Q: A loop phenylalanine, with a glycine and a glutamate right after it, marks this site on peptide deformylase. The target sequence is: MKKAQILAFGEPSLHIPSAEVDFNDPDLSDEIEQLIVALKEFQYELGWGRAMAAPQIGINKRMIAIRINQKSQVLINPQITRTSSEKMVVWDDCMSMPNIAVEVERHCSIDIRYTDESGQQCSLTNTDRDFSELLQHEIDHLDGIVMTDRIISGGAVIQRDLVEKYEGQRGASKTT

The starting design is a 64-residue minibinder: GLSPGERAYVLMINYYKDKIKESKSKKKIKKYKRNLRNVKAAFAYYLERKAKGEIDDKPGKESQ

The predicted pose of the binder on its target:
Amino acid sequence: MKKAQILAFGEPSLHIPSAEVDFNDPDLSDEIEQLIVALKEFQYELGWGRAMAAPQIGINKRMIAIRINQKSQVLINPQITRTSSEKMVVWDDCMSMPNIAVEVERHCSIDIRYTDESGQQCSLTNTDRDFSELLQHEIDHLDGIVMTDRIISGGAVIQRDLVEKYEGQRGASKTT
Amino acid sequence: GLSPGERAYVLMINYYKDKIKESKSKKKIKKYKRNLRNVKAAFAYYLERKAKGEIDDKPGKESQ
């Protein structure tokens, strides 16, 4: 199993649109495994982070991995099919630029369609605010869009270590 | 003054410069130098897109 390196902003992979996954590609199974392992290892190394897009490890294909509660899943060829009219301002962070957090605007909820690792078509509807922002961030990577492209007008840029102190000031509001 | 996006890239450049100065490991220094080179390139690309009107990145409250 190869150990992937996370790419920093400026690497070409992060700034170009990624290609749709071809399920007949003989490298696909290995690349999915590389992405899952990379996310797990960087999550442990950094102590934070729940998702990674394949371009962040130099695989310019449209897939993302999510690892929450020690469970990993991969979303292949994800497509946003609906966005809420309600939006929120959140602190965004990224493993490819680990020392800062930036204020961005995200839809409070989205619907997506995707293919899972087994080739089954899946969907998520009415995602909660936390998962909505995560998915929007990772899908942006697949389009070569990074968080510094999304900073709101007049938005703050802070050291990432400070996010917990500022979370309640300009973070997402809950609908509950 | 600097816009929020410009400030983000300046902070990242300074972060890697500081990491290079502080590191005693040649392996880590090589990694940070690569990261610094890449962030400088990303900043240049960001400024190019901003100049073309492809990014709406206006100065914040600190522009006064």

What kind of evidence is there about their interface?

A: Every structure and outcome here is a computed prediction, untested by experiment. Two binder helices meet the target, and each mutant is built on, and compared with, the best design so far.

Q: What does I29V do?

A: I29, in the binder's second helix, has no steady target contact. Shortening it is predicted to leave binding about the same. Valine makes no steady contact either, so I29 stays.

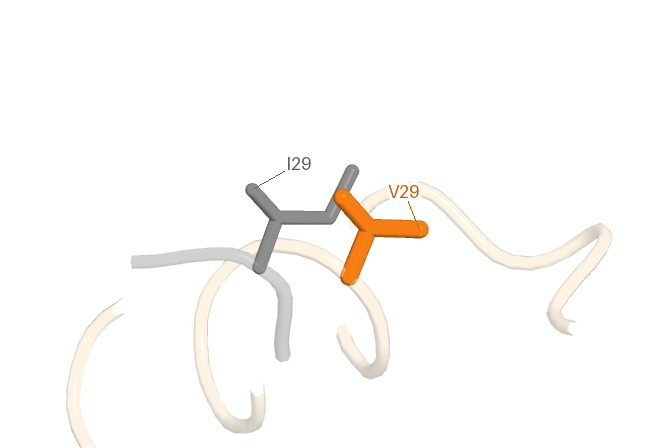
Binder change I29V, with no target residue close enough to draw; close-ups show the old side chain in gray, the new in orange and target residues in blue. Throughout, dashed lines are the polar contacts of just the one model drawn; a bond that most other predictions lack is treated as absent in the text.

Q: How about Y16L with I55W?

A: Binder Y16, in the first helix, grazes target P98, while I55, in a loop, grazes target D149. The pair is predicted to impair binding and is dropped. The mutant has no reliable placement on the target, and either change could be responsible.

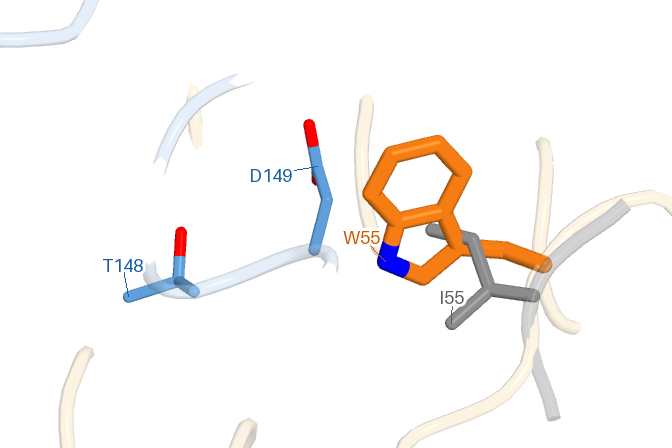
Binder change I55W, laid onto the earlier design's pose, with target T148 and D149.

Q: And N38F?

A: N38, in the binder's second helix, rests on target G10 and E11 and hydrogen-bonds to E11. Phenylalanine is predicted to improve binding, giving a new best design so far. It loses the hydrogen bond but keeps both packing contacts, and binder Y15 now also lies against target P98. Glycine leaves its backbone uncovered, which probably suits a flat ring.

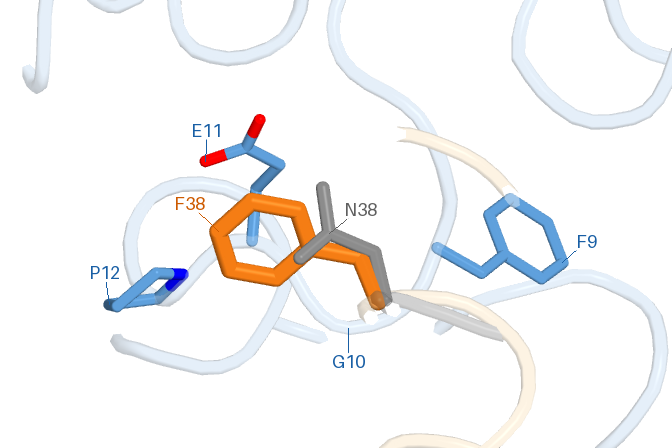
Binder change N38F with target F9, G10, E11 and P12.

Q: What happens with Y15L?

A: The binder's first helix sets Y15 against target P98 and N99. Leucine is predicted to diminish binding sharply, so tyrosine stays. No dependable pose emerges. Aromatic rings stack well on proline, and a branched side chain may be a poor substitute.

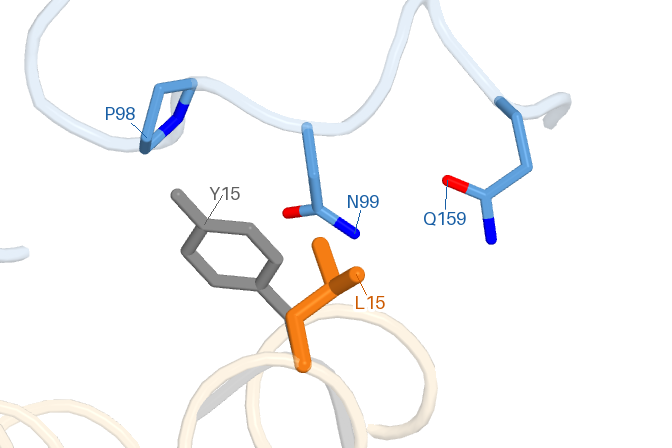
Binder change Y15L, laid onto the earlier design's pose, with target P98, N99 and Q159.

Q: What about R49W?

A: R49, in the binder's second helix, forms a salt bridge with target D149. This change is predicted to impair binding severely and is discarded. The mutant's position is uncertain, but tryptophan has no positive charge to offer the aspartate, a likely cost.

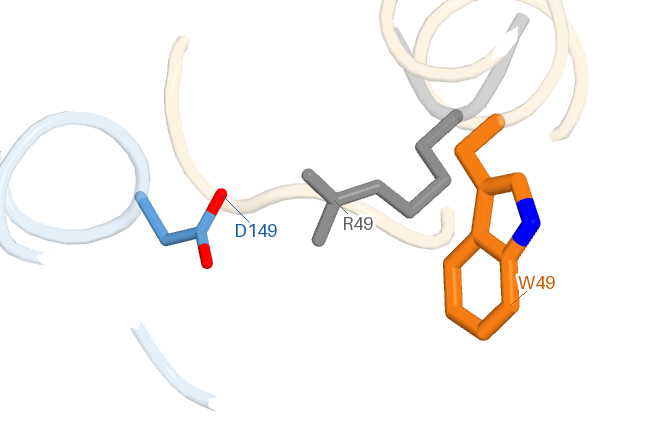
Binder change R49W with target D149.

Q: How does P4Y fare?

A: P4, early in the binder's first helix, nestles against target G154 and G155. Tyrosine is predicted to diminish binding greatly, and proline is retained. With no trustworthy pose, the reason is a guess: the larger ring may crowd this loop, or the helix may benefit from proline's rigidity.

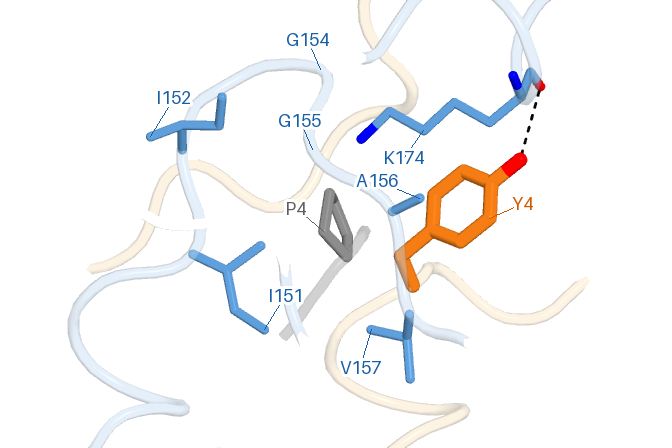
Binder change P4Y with target I151, G154, G155, V157 and nearby residues.

Q: What comes of M12S with Y46H?

A: M12, in the binder's first helix, contacts target M97, and Y46, in the second, brushes target T148 and D149. Together the changes are predicted to boost binding, and both are carried forward. S12 still meets M97, and H46 brushes the same two residues. These contacts don't explain the gain, and neither change can be credited alone.

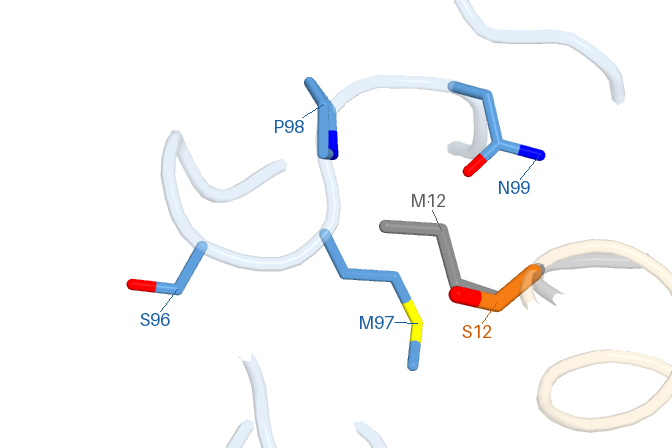
Binder change M12S with target S96, M97, P98 and N99.

Q: What does K31R do?

A: K31, in the binder's second helix, only skims target Q5. Predicted binding hardly moves, so lysine remains. Arginine skims both Q5 and E45 on the target, apparently too lightly to matter.

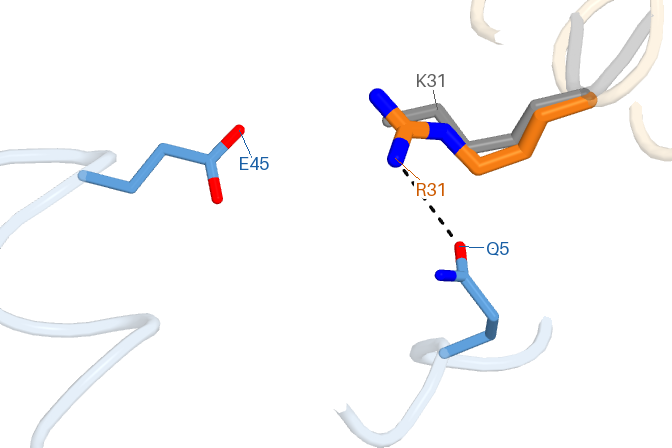
Binder change K31R with target Q5 and E45.

Q: And Y15Q with R49S?

A: Binder Y15 covers target P98 and N99, while R49 pairs with target D149. Replacing both is predicted to impair binding badly, and neither change is kept. The mutant cannot be placed with confidence. It gives up a ring and a charge at positions that were each sensitive alone, though their shares here are unknown.

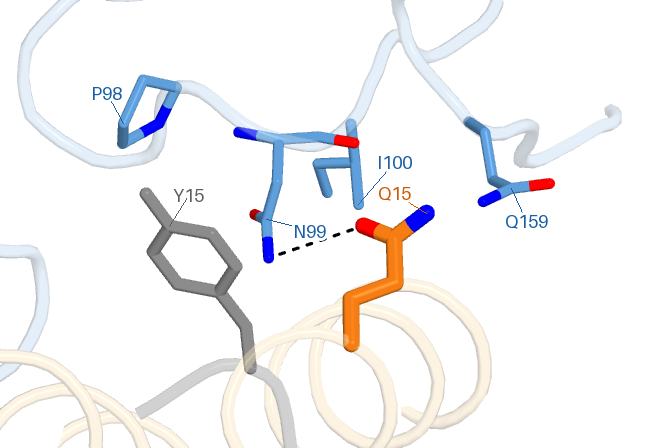
Binder change Y15Q with target P98, N99, I100 and Q159.

Q: How about A8I with K58T?

A: A8, in the binder's first helix, sits against target V157. The backbone of binder loop residue K58 hydrogen-bonds to that of target G154. The combination is predicted to diminish binding steeply and is set aside. It yields no reliable pose. Isoleucine might overfill the alanine's space, or threonine might reshape the loop.

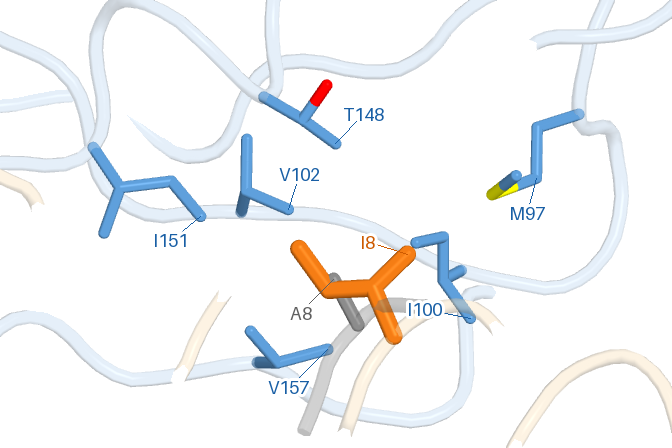
Binder change A8I with target M97, I100, V102, T148, I151 and V157.

Q: What happens with R34Y and K58A?

A: R34, in the binder's second helix, makes a salt bridge with target E11, and K58 has its backbone bond to target G154. This mutant is predicted to impair binding heavily, so both original residues stay.

Y34 offers E11 a hydrogen bond in place of the charge pair, and A58 loses the backbone bond, merely grazing target S153. Binder L11 gains contact with target V157 but loses its backbone hydrogen bond to target N99. Binder P4 also leaves target G155, and binder N35 leaves target A8. The binder seems to shift, though the cause can't be pinned on either change.

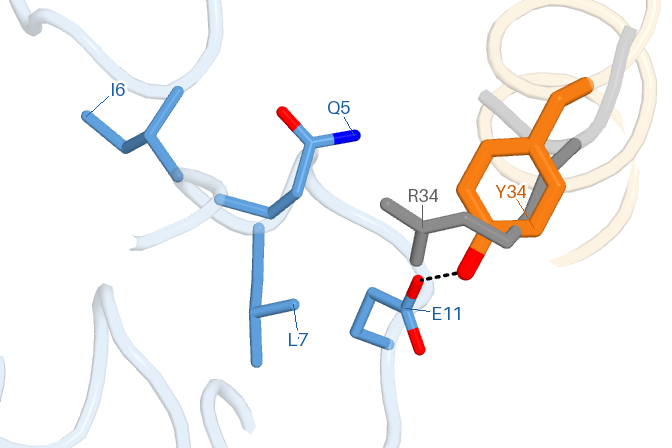
Binder change R34Y with target Q5, I6, L7 and E11.

Q: What about Y15T?

A: Binder Y15 still lies on target P98 and N99. Threonine is predicted to diminish binding drastically and is not adopted. Again the pose is uncertain. Both leucine and this small polar residue fall short, suggesting that the tyrosine's broad ring or long reach matters.

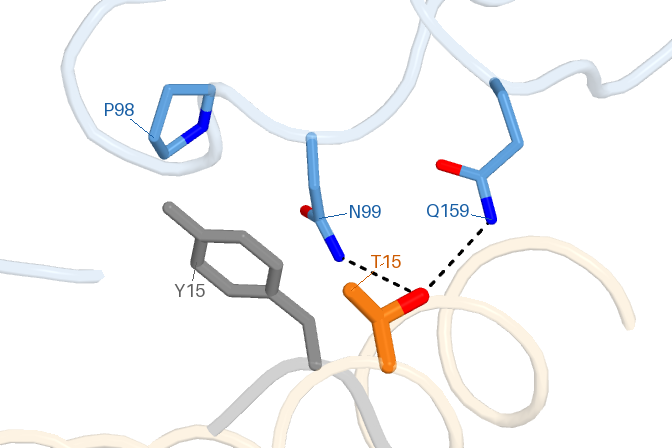
Binder change Y15T with target P98, N99 and Q159.

Q: And F38N?

A: Binder F38 rests on target G10 and E11. Restoring asparagine, now alongside S12 and H46, is predicted to impair binding strongly, so phenylalanine stays. N38 recovers its hydrogen bond to E11 but packs against target A8 instead of G10 and E11. Covering that loop appears to be worth more than the hydrogen bond.

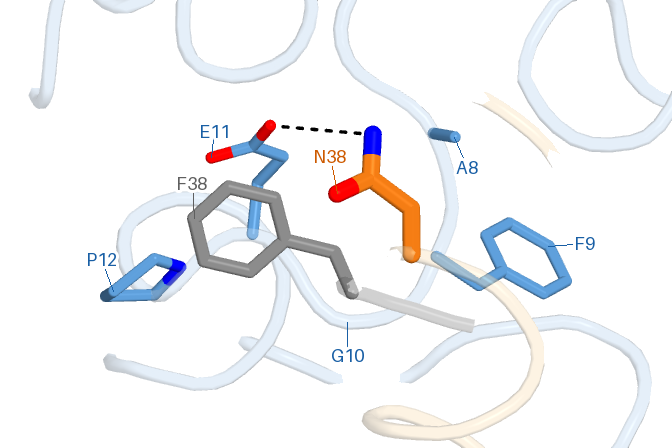
Binder change F38N with target A8, F9, G10, E11 and P12.

Q: How do F38Y and A42G fare together?

A: Binder F38 covers target G10 and E11, and A42, one helical turn along, touches target F9. The pair is predicted to boost binding substantially and becomes the best design so far.

Y38 extends its contact to target P12, G42 only brushes target G10, and binder I55 now settles against target D149. Tyrosine's added reach may help, as may the room glycine leaves, but no mutant separates the two.

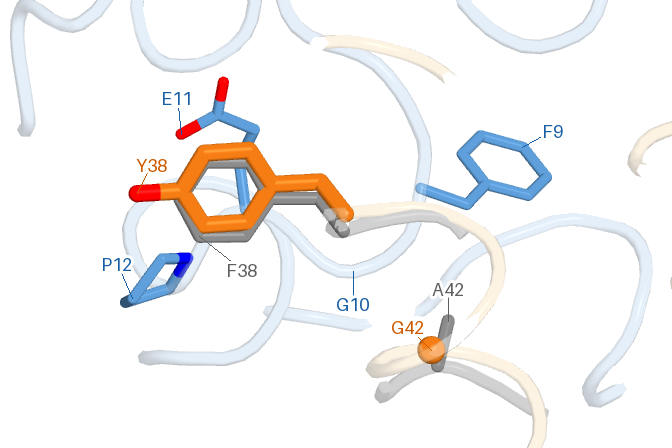
Binder changes F38Y and A42G with target F9, G10, E11 and P12.

Q: What does K31R do in this setting?

A: Binder K31 now skims target Q5 and E45. The change is predicted to leave binding essentially level, and lysine stays. Arginine does form a salt bridge with E45, but a charge pair at the rim may gain little over contact with water.

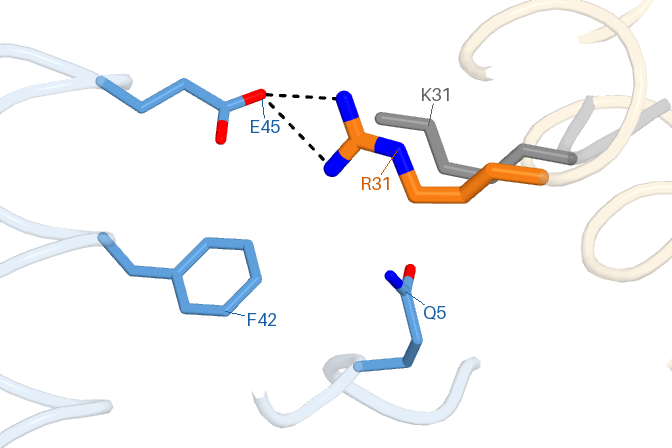
Binder change K31R with target Q5, F42 and E45.

Q: And I29V on this design?

A: Binder I29 still lacks a steady target contact. Predicted binding is much as before, so isoleucine remains. Valine is likewise uninvolved, which probably explains the indifference.

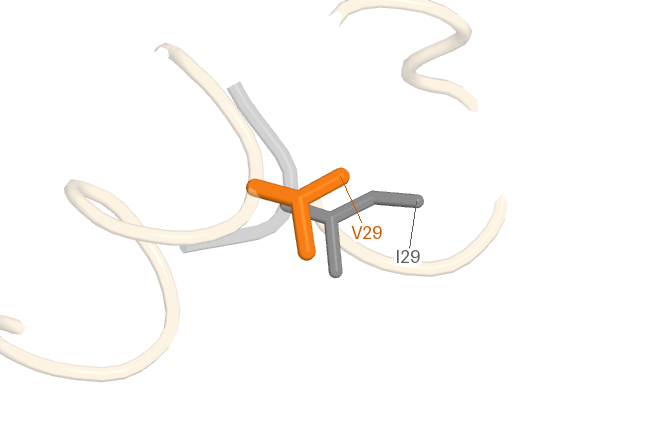
Binder change I29V, with no target residue near enough to draw.

Q: What about K31R with E62N?

A: Binder K31 lightly touches target Q5 and E45, while E62, in a binder loop, has no lasting target contact. No real difference in binding is predicted, and neither change is kept. R31 again pairs with E45, to no evident benefit, and N62 makes no steady contact.

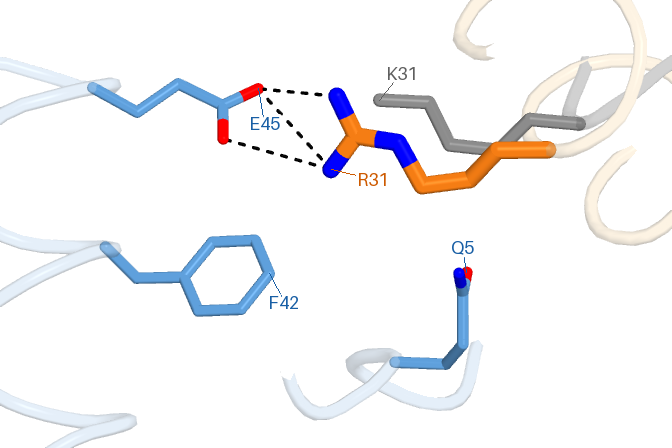
Binder change K31R with target Q5, F42 and E45.

Q: Which design is best overall?

A: The one carrying M12S, N38Y, A42G and Y46H. It has a confidently modelled interface and is predicted to improve binding greatly over the start. Its sequence is: GLSPGERAYVLSINYYKDKIKESKSKKKIKKYKRNLRYVKAGFAYHLERKAKGEIDDKPGKESQ

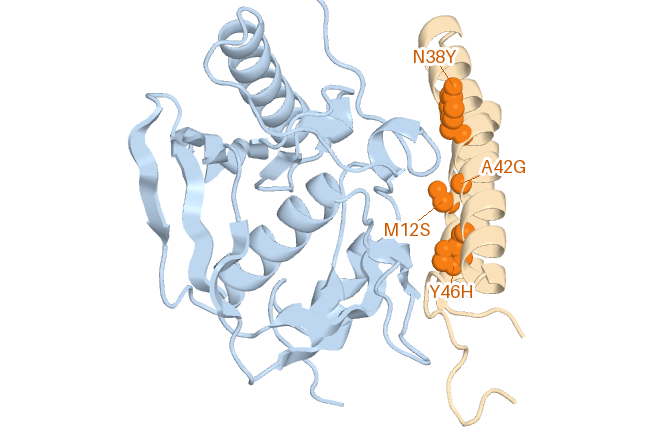
The whole final complex, with the target in pale blue, the binder in pale orange and side chains that differ from the start as orange spheres.

Q: What does this target want from a binder?

A: The predictions favor two aromatic contacts: a ring at binder position 38 over target G10 and E11, and tyrosine at 15 against target P98 and N99. The best model pairs Y38 with G42, and also includes S12 and H46, whose separate contributions are unknown.

They also favor arginine at binder position 49 for target D149 and proline at 4 beside target G154 and G155. Binder R34 pairing with target E11, A8 against target V157 and K58 bonding to the target G154 backbone look worth preserving, though each is changed only in combination. Binder Y9 on target F9, M97 and T148, L11 on target N99 and I100, and Y45 on target H15 contribute contacts but are never varied.

The predictions argue against losing the rings at binder positions 15 and 38, removing the charge at 49 or putting a bulky ring at 4. Conservative changes at 29 and 31 offer little, even when one adds a salt bridge.